# Editing a minibinder against nucleoid protein MC1

Target, nucleoid protein MC1: MVREDGKRNFALRDSDGSESSVFSGSTPRQAALKAARRIDDVGESEAAATRYEIQLREKGTDKLHIYEAWAWQSDSPDDKPDWMPGEITEANVAKQGIEHLDEP

Starting binder: SDYEEYDEDLLKDIKKVMSEKDAKEIIEELKNNGFYYELLEIVTKFLKTGDKEYTKKQLKELLKKAKKVDEEDYKD

A model of the two together, with the target as the first chain:
Amino acid sequence: MVREDGKRNFALRDSDGSESSVFSGSTPRQAALKAARRIDDVGESEAAATRYEIQLREKGTDKLHIYEAWAWQSDSPDDKPDWMPGEITEANVAKQGIEHLDEP
Amino acid sequence: SDYEEYDEDLLKDIKKVMSEKDAKEIIEELKNNGFYYELLEIVTKFLKTGDKEYTKKQLKELLKKAKKVDEEDYKD
């Protein structure tokens, strides 16, 4: 199901099959990155970040998009303005695949 | 969180070089496609140089790069 603005909705699915937060994106990757930015366990660097599996069900479909997701802190640019914090949280994702739920 | 607080100030600064609509698209697309650090870097340089036309060009080119990466990942 595509929204009026061409964006798609993806529900974050837990291992017990329950669904919670809904993320929008033009692609499942955009939704996955939005979910990744909510990770509480933020690494000191990308290399040190813990990778989590996230499962996004595309609303209106039986497709389950599977991503690894991780987040870390980086130092903000040199000579940053005062409103910018000294560190920022970055996130990344890696596509793991698509699964189909048993229902059509 | 601290992340969301500076988005308002970021928007104010980007609006100095483009419309609010375009600025919001820049933030959303770059933030959600893994180019947030580069976005902040460009804005930091703008605040030092004041070069609006160069900054607008850099932001639009980064947006194109982000959309291209997104398209390549989407195609499976």

Every structure and every effect on binding described here is computed rather than measured.

## Contacts across the binder's helices

Q: Binder L40 rests against target P77, M84 and I88, while its helix 3 neighbor V43 grazes target W83. What does L40G/V43P do?

A: It is predicted to weaken binding greatly, and no reliable bound arrangement emerges. Glycine removes a nonpolar side chain, and either edit could destabilize the helix. The starting design remains the reference, the running best on which each trial builds.

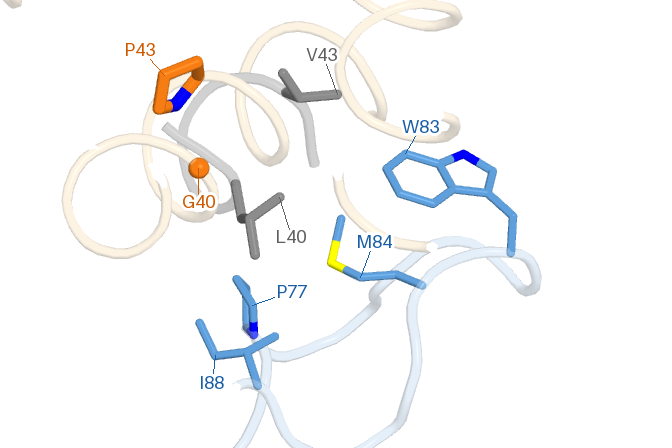
L40G/V43P laid onto the earlier pose, with old side chains gray, new ones orange, and target P77, W83, M84 and I88 blue. These views use one predicted model apiece and draw its polar contacts as dashes; only those that persist from model to model count as bonds in the text.

Q: In helix 2, binder K31 lies against target R37, positive beside positive. How does K31L fare?

A: It is predicted to be neutral. Leucine keeps the contact without the like charge, which suggests that the repulsion costs little.

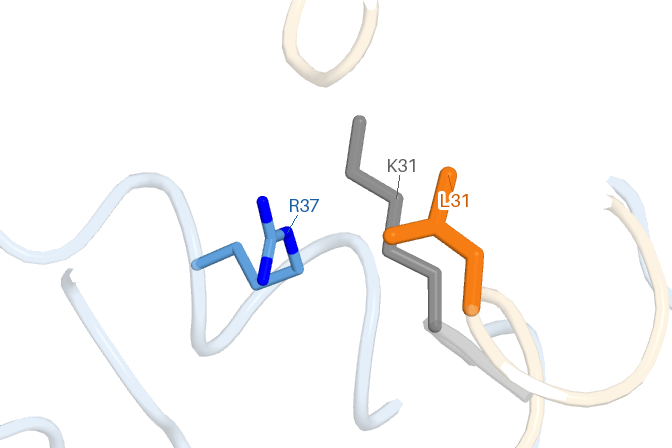
K31L beside target R37.

Q: Binder Y74, in helix 4, hydrogen-bonds to target R8 and touches target T27 and P28. What comes of Y74D?

A: The modelled interface improves, and this becomes the reference. Aspartate forms a salt bridge with target R8 and still meets T27. The charge pairing may help, as may simply having a smaller side chain here.

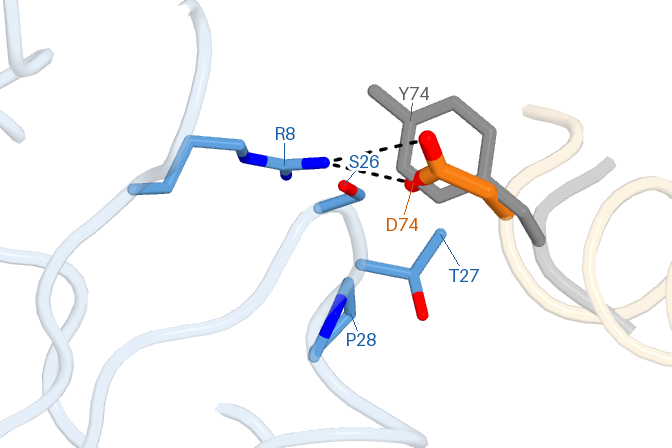
Y74D with target R8, T27 and P28.

Q: In helix 1, binder Y6 touches target W83 and P85, and binder D9 meets the same tryptophan. What about Y6L/D9K?

A: The pair scores above the reference and is carried forward. Both residues keep those contacts, leucine adds target M84, and binder Y3 now reaches target I88. Leucine may fit this nonpolar patch more closely, although the two edits cannot be credited separately.

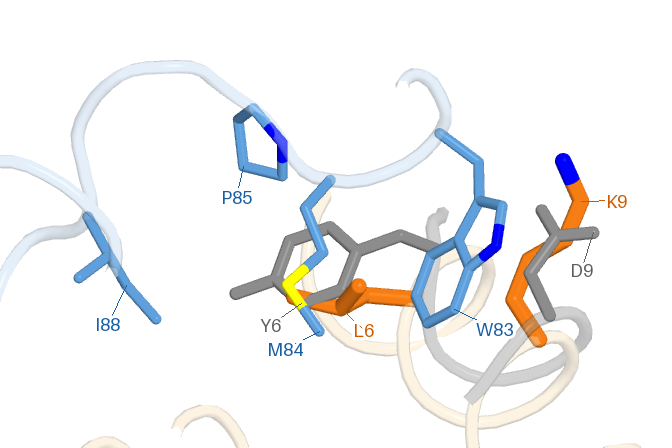
Y6L/D9K with target W83, M84, P85 and I88.

## The chain ends and the central helices

Q: Binder Y3 contacts target I88 and the T89 backbone, binder L6 covers target W83 to P85, and binder D73 engages target R29, Y67 and K95. What follows from Y3R/L6V/D73I?

A: The modelled interface deteriorates sharply. Arginine lands near the like-charged target R37, valine retains only target W83, and isoleucine only target R29. Repulsion, thinner packing and lost hydrogen bonds could all contribute.

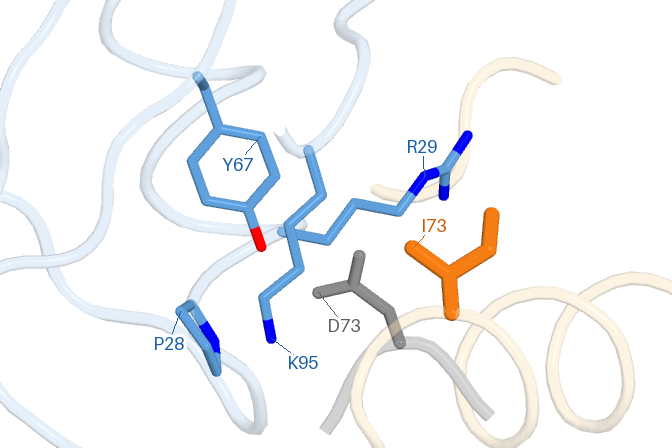
D73I with target R29, Y67 and K95.

Q: Binder N32, in helix 2, leans on target Q30. Does N32D matter?

A: It scores about level with the reference and is not kept. Aspartate holds that contact and adds a salt bridge to target K7, which perhaps only repays the cost of drawing the charges away from water.

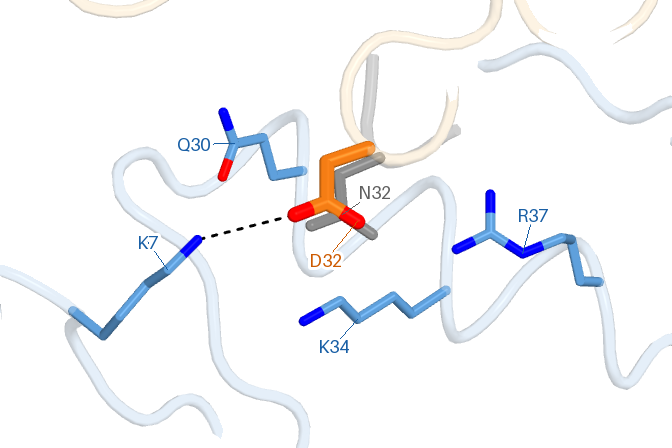
N32D with target K7, Q30, K34 and R37.

Q: Binder L40 spans target P77, M84 and I88. What happens with L40A?

A: The edit is predicted to be harmless, though leucine stays in the reference. Alanine loses target I88 but keeps P77 and M84. New helix 2 contacts, including a salt bridge from binder E28 to target K34, may compensate.

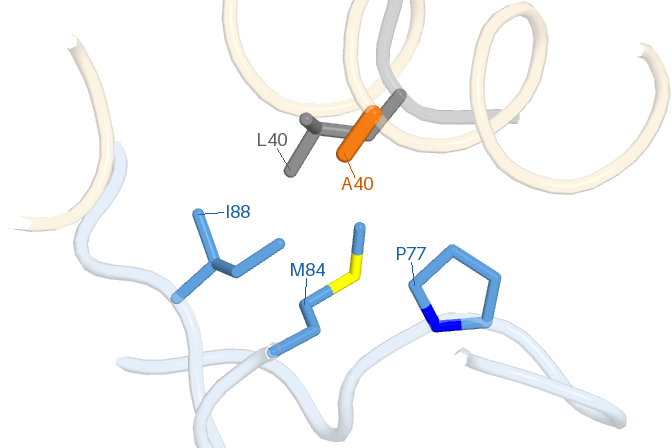
L40A with target P77, M84 and I88.

Q: Binder L47, in helix 3, meets target P81, and the binder's last residue, D76, lies loosely near target K95 and I98. How does L47Y/D76T compare?

A: It scores below the reference. Tyrosine still meets the proline, and threonine hydrogen-bonds to target K95. The cost may lie elsewhere, as binder Y3 and L6 lose target I88 and M84, respectively.

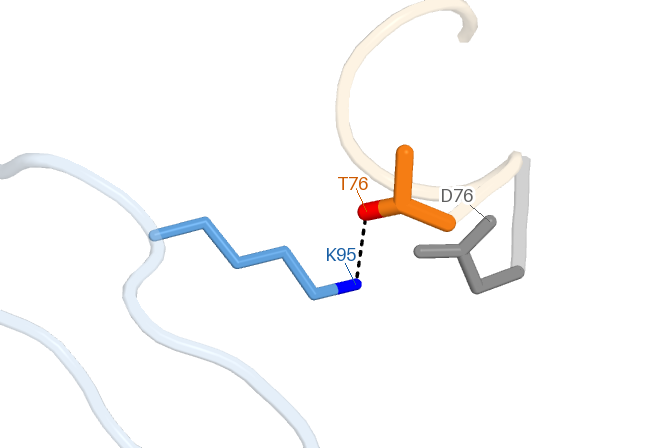
D76T beside target K95, with the old binder laid onto the new pose.

Q: Binder N33, in helix 2, makes a backbone hydrogen bond with target R29. What does N33W bring?

A: It is predicted to be strongly deleterious. Tryptophan only brushes target R29 and L33, the hydrogen bond disappears, and binder Y37 loses contacts around target S74 and E90. The large double ring probably shifts the binder's seating.

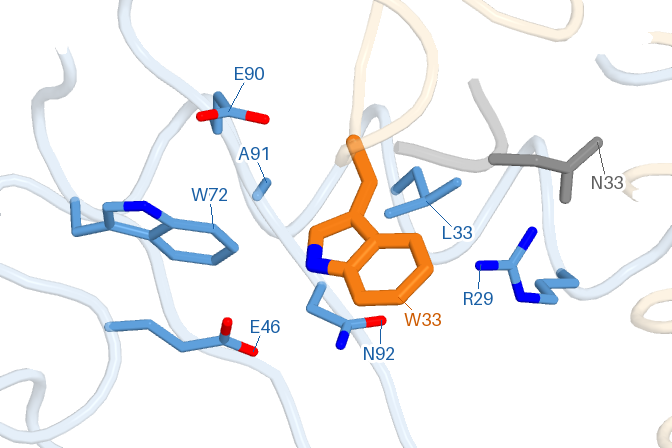
N33W near target R29, L33, W72 and E90, with the old binder laid onto the new pose.

Q: Binder L6 and K9 lie against target W83, while binder L40 meets target P77, M84 and I88. What is the effect of L6M/K9I/L40W?

A: Together they are predicted to weaken binding greatly. Isoleucine stays on target W83, but methionine finds no lasting contact and the new tryptophan keeps only target M84. Its bulk may pry the patch apart, though this trial does not isolate it.

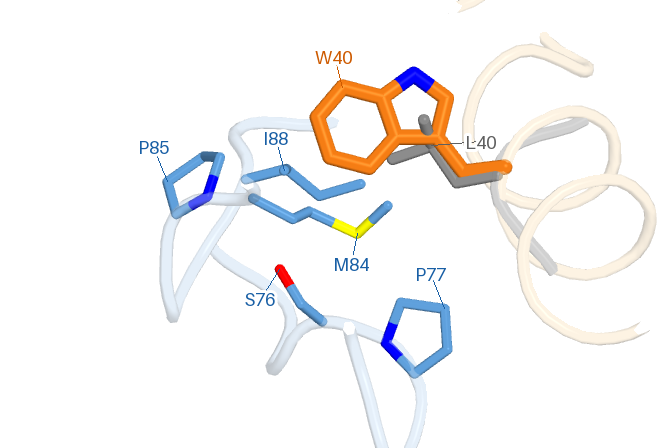
L40W with target P77, M84 and I88.

## The target's basic patch and proline-rich loop

Q: With binder N33 bonded to target R29, and binder D76 hovering near target K95, where does N33Y/D76Q land?

A: The modelled interface is about as good as before, so the reference stands. Tyrosine preserves the backbone bond and touches target Q30, while glutamine settles against target K95. A ring thus seems tolerable at binder position 33 when that bond survives.

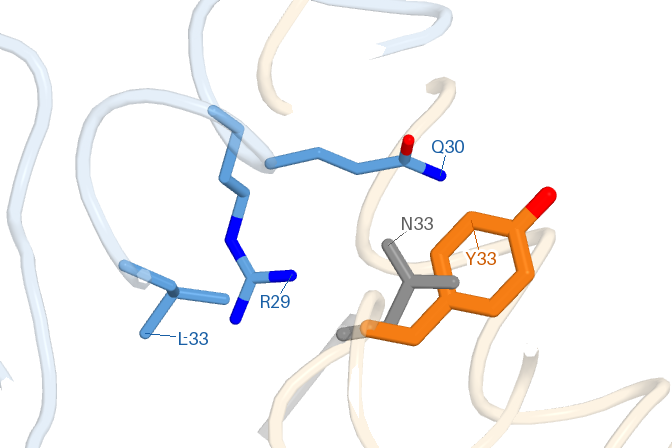
N33Y with target R29, Q30 and L33.

Q: Binder D74 pairs with target R8, binder D76 is only loosely engaged, and binder Y36 has no regular target partner. What of Y36R/D74S/D76N?

A: The combination is predicted to be neutral and is set aside. Arginine finds no partner, serine grazes target T27, and asparagine stays loose. The salt bridge is gone, so the earlier gain from Y74D may owe something to removing tyrosine.

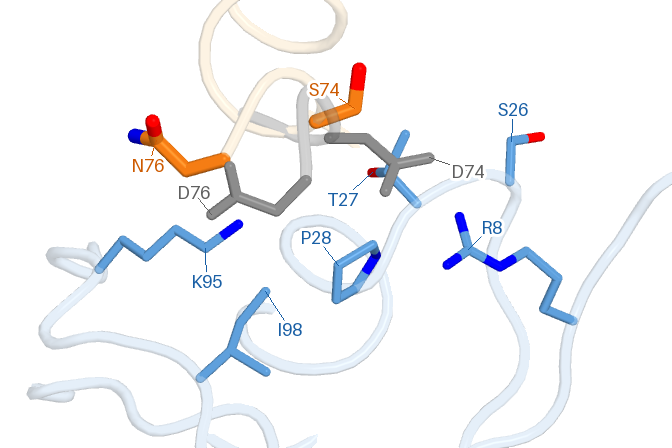
D74S/D76N with target R8, T27, K95 and I98.

Q: Binder L6 covers target W83, M84 and P85, binder K9 touches that tryptophan, and binder Q58, in helix 4, has no stable target contact. How does L6F/K9D/Q58K do?

A: It is predicted to be harmful. Aspartate still meets target W83 and the new lysine stays unengaged, while phenylalanine misses target M84, as the original tyrosine did. This resembles undoing Y6L/D9K, again without separating the positions.

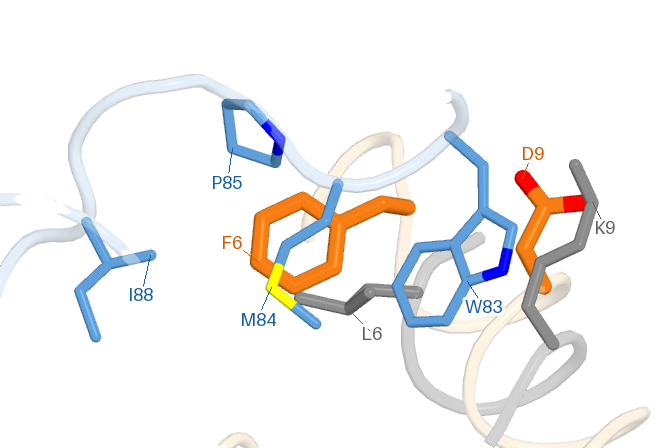
L6F/K9D with target W83, M84, P85 and I88.

Q: Binder D13 skims target W83, while binder E41 and T44, in helix 3, touch target P77. What does D13E/E41K/T44V change?

A: It is predicted to strengthen binding and becomes the reference. Glutamate and lysine keep their predecessors' contacts, while valine touches target P77, D79, K80 and M84. Broader packing may help, as may a positive charge near the target's acidic D78 and D79, but no edit is isolated.

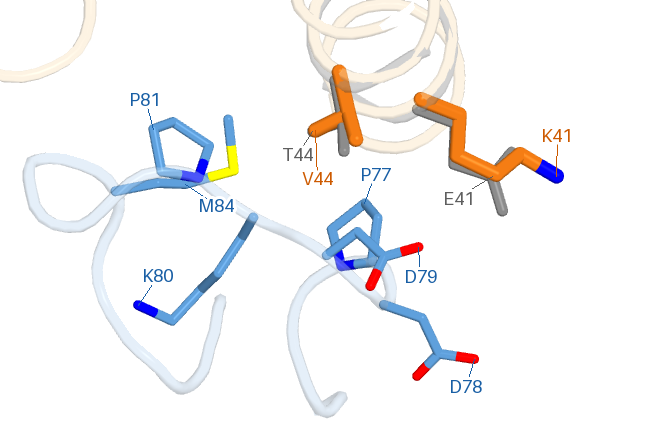
E41K/T44V with target P77 to P81 and M84.

Q: Binder N32 touches target Q30, and binder K41 touches target P77. What results from N32Y/K41E?

A: It scores about the same as the reference, which is retained. Tyrosine extends to target K34 and R37, and glutamate still meets the proline. Either the charge at binder position 41 matters little or the edits offset each other.

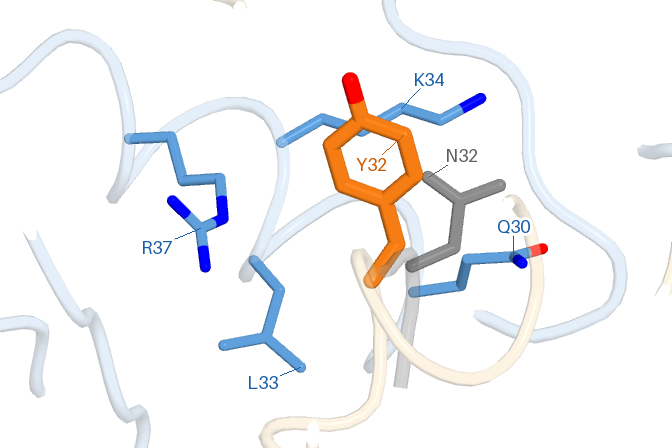
N32Y with target Q30, L33, K34 and R37.

## Around target M84 and the binder's termini

Q: Binder L6 and L40 both touch target M84, the first also meeting target W83 and P85, the second target P77 and I88. How does L6I/L40A turn out?

A: The modelled interface deteriorates markedly. Isoleucine loses target M84, while alanine keeps only that residue. Either edit could loosen the shared nonpolar cluster.

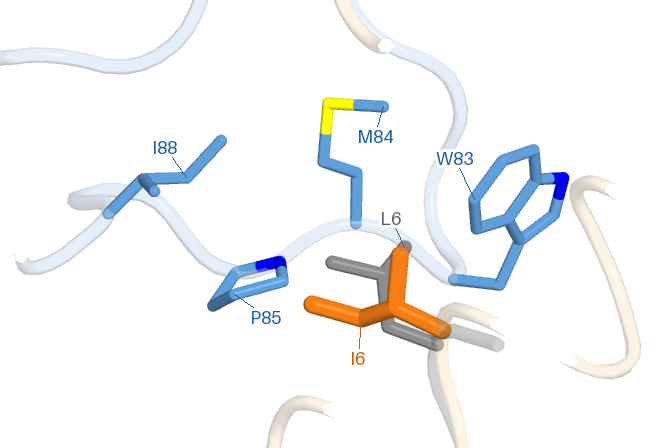
L6I with target W83, M84, P85 and I88.

Q: What does L40A do alone in this reference, where the leucine still spans target P77, M84 and I88?

A: It scores far below the reference. Alanine again holds only target M84, and binder Y3 and L6 lose contacts too, so this edit could account for the previous result. It was predicted to be harmless before D13E/E41K/T44V, which suggests that the revised interface leans more heavily on this leucine.

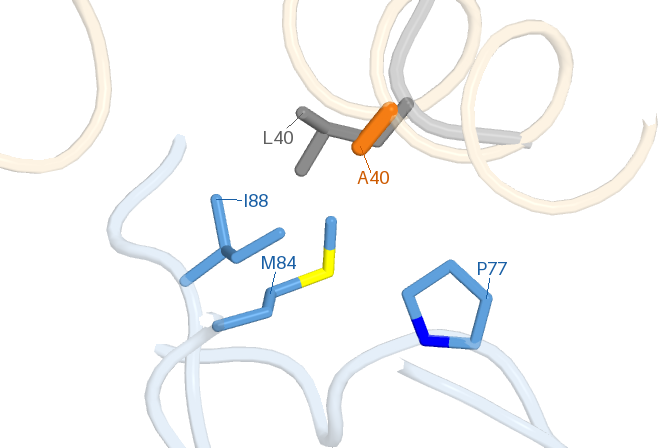
L40A with target P77, M84 and I88.

Q: Binder N33 hydrogen-bonds to target R29 and Q30, while binder D74 and D76 now form salt bridges with target R8 and K95, respectively. What about N33H/D74N/D76P?

A: These edits are predicted to be deleterious. Histidine preserves the hydrogen bonds, but asparagine keeps only target T27 and proline makes no lasting contact. Losing acidic partners for the target's basic residues may matter, although a similar loss was tolerated with Y36R/D74S/D76N, so charge alone is an incomplete explanation.

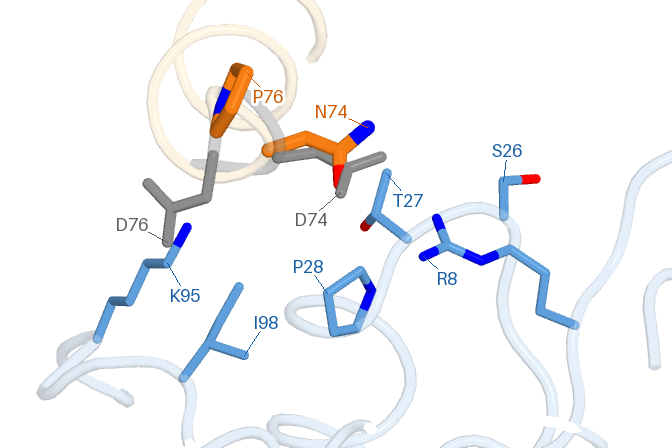
D74N/D76P with target R8, T27, K95 and I98.

Q: Binder S1 brushes target R37 and T89, while binder Y3 rests on target I88 and hydrogen-bonds to the target's T89 backbone. What does S1Q/Y3I do?

A: The pair is predicted to be very harmful. Neither new residue stays in contact with the target. Losing tyrosine is the likelier cause, since it offers both a ring for packing and a hydroxyl for bonding, but it is not tested alone.

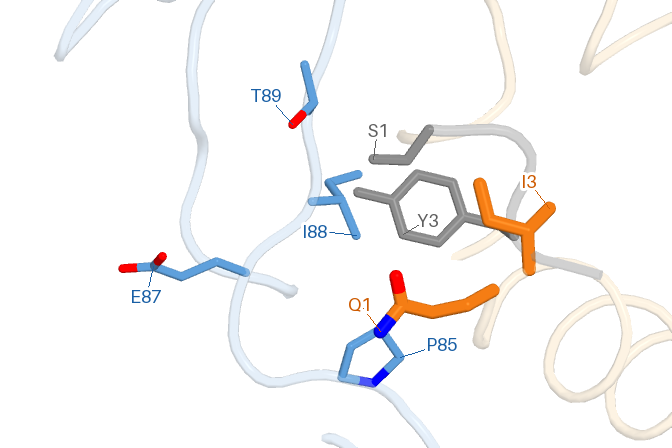
S1Q/Y3I with target P85, E87, I88 and T89.

## The whole interface

The best design carries Y6L/D9K/D13E/E41K/T44V/Y74D. It scores far above the start, and its interface is predicted with confidence.

Final binder: SDYEELDEKLLKEIKKVMSEKDAKEIIEELKNNGFYYELLKIVVKFLKTGDKEYTKKQLKELLKKAKKVDEEDDKD

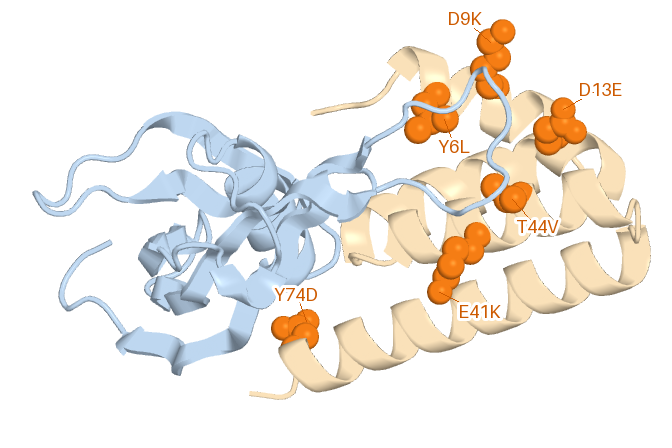
The final complex, with the target pale blue, the binder pale orange and side chains that differ from the start as orange spheres.

Against the target's P77, W83, M84, P85 and I88, the predictions favor closely fitted nonpolar side chains. The binder supplies leucines at positions 6 and 40 and valine at 44, with Y3 and Y37 adding both packing and hydrogen bonds to the target's backbone. Of these, only L40 is tested alone, and its importance depends on the rest of the design.

Against the target's R8, R29, Q30 and K95, the predictions favor compact polar or acidic partners: binder N33 with its backbone hydrogen bond intact, and aspartates at 70, 73, 74 and 76. Aspartate scores above tyrosine at 74, although an added salt bridge does not always bring a gain.

The predictions argue against tryptophan at binder position 33 and against shrinking L40 in the final design. On the evidence of combined edits, they also disfavor replacing Y3, putting aromatic or beta-branched residues at 6, putting tryptophan at 40, and introducing glycine and proline into helix 3.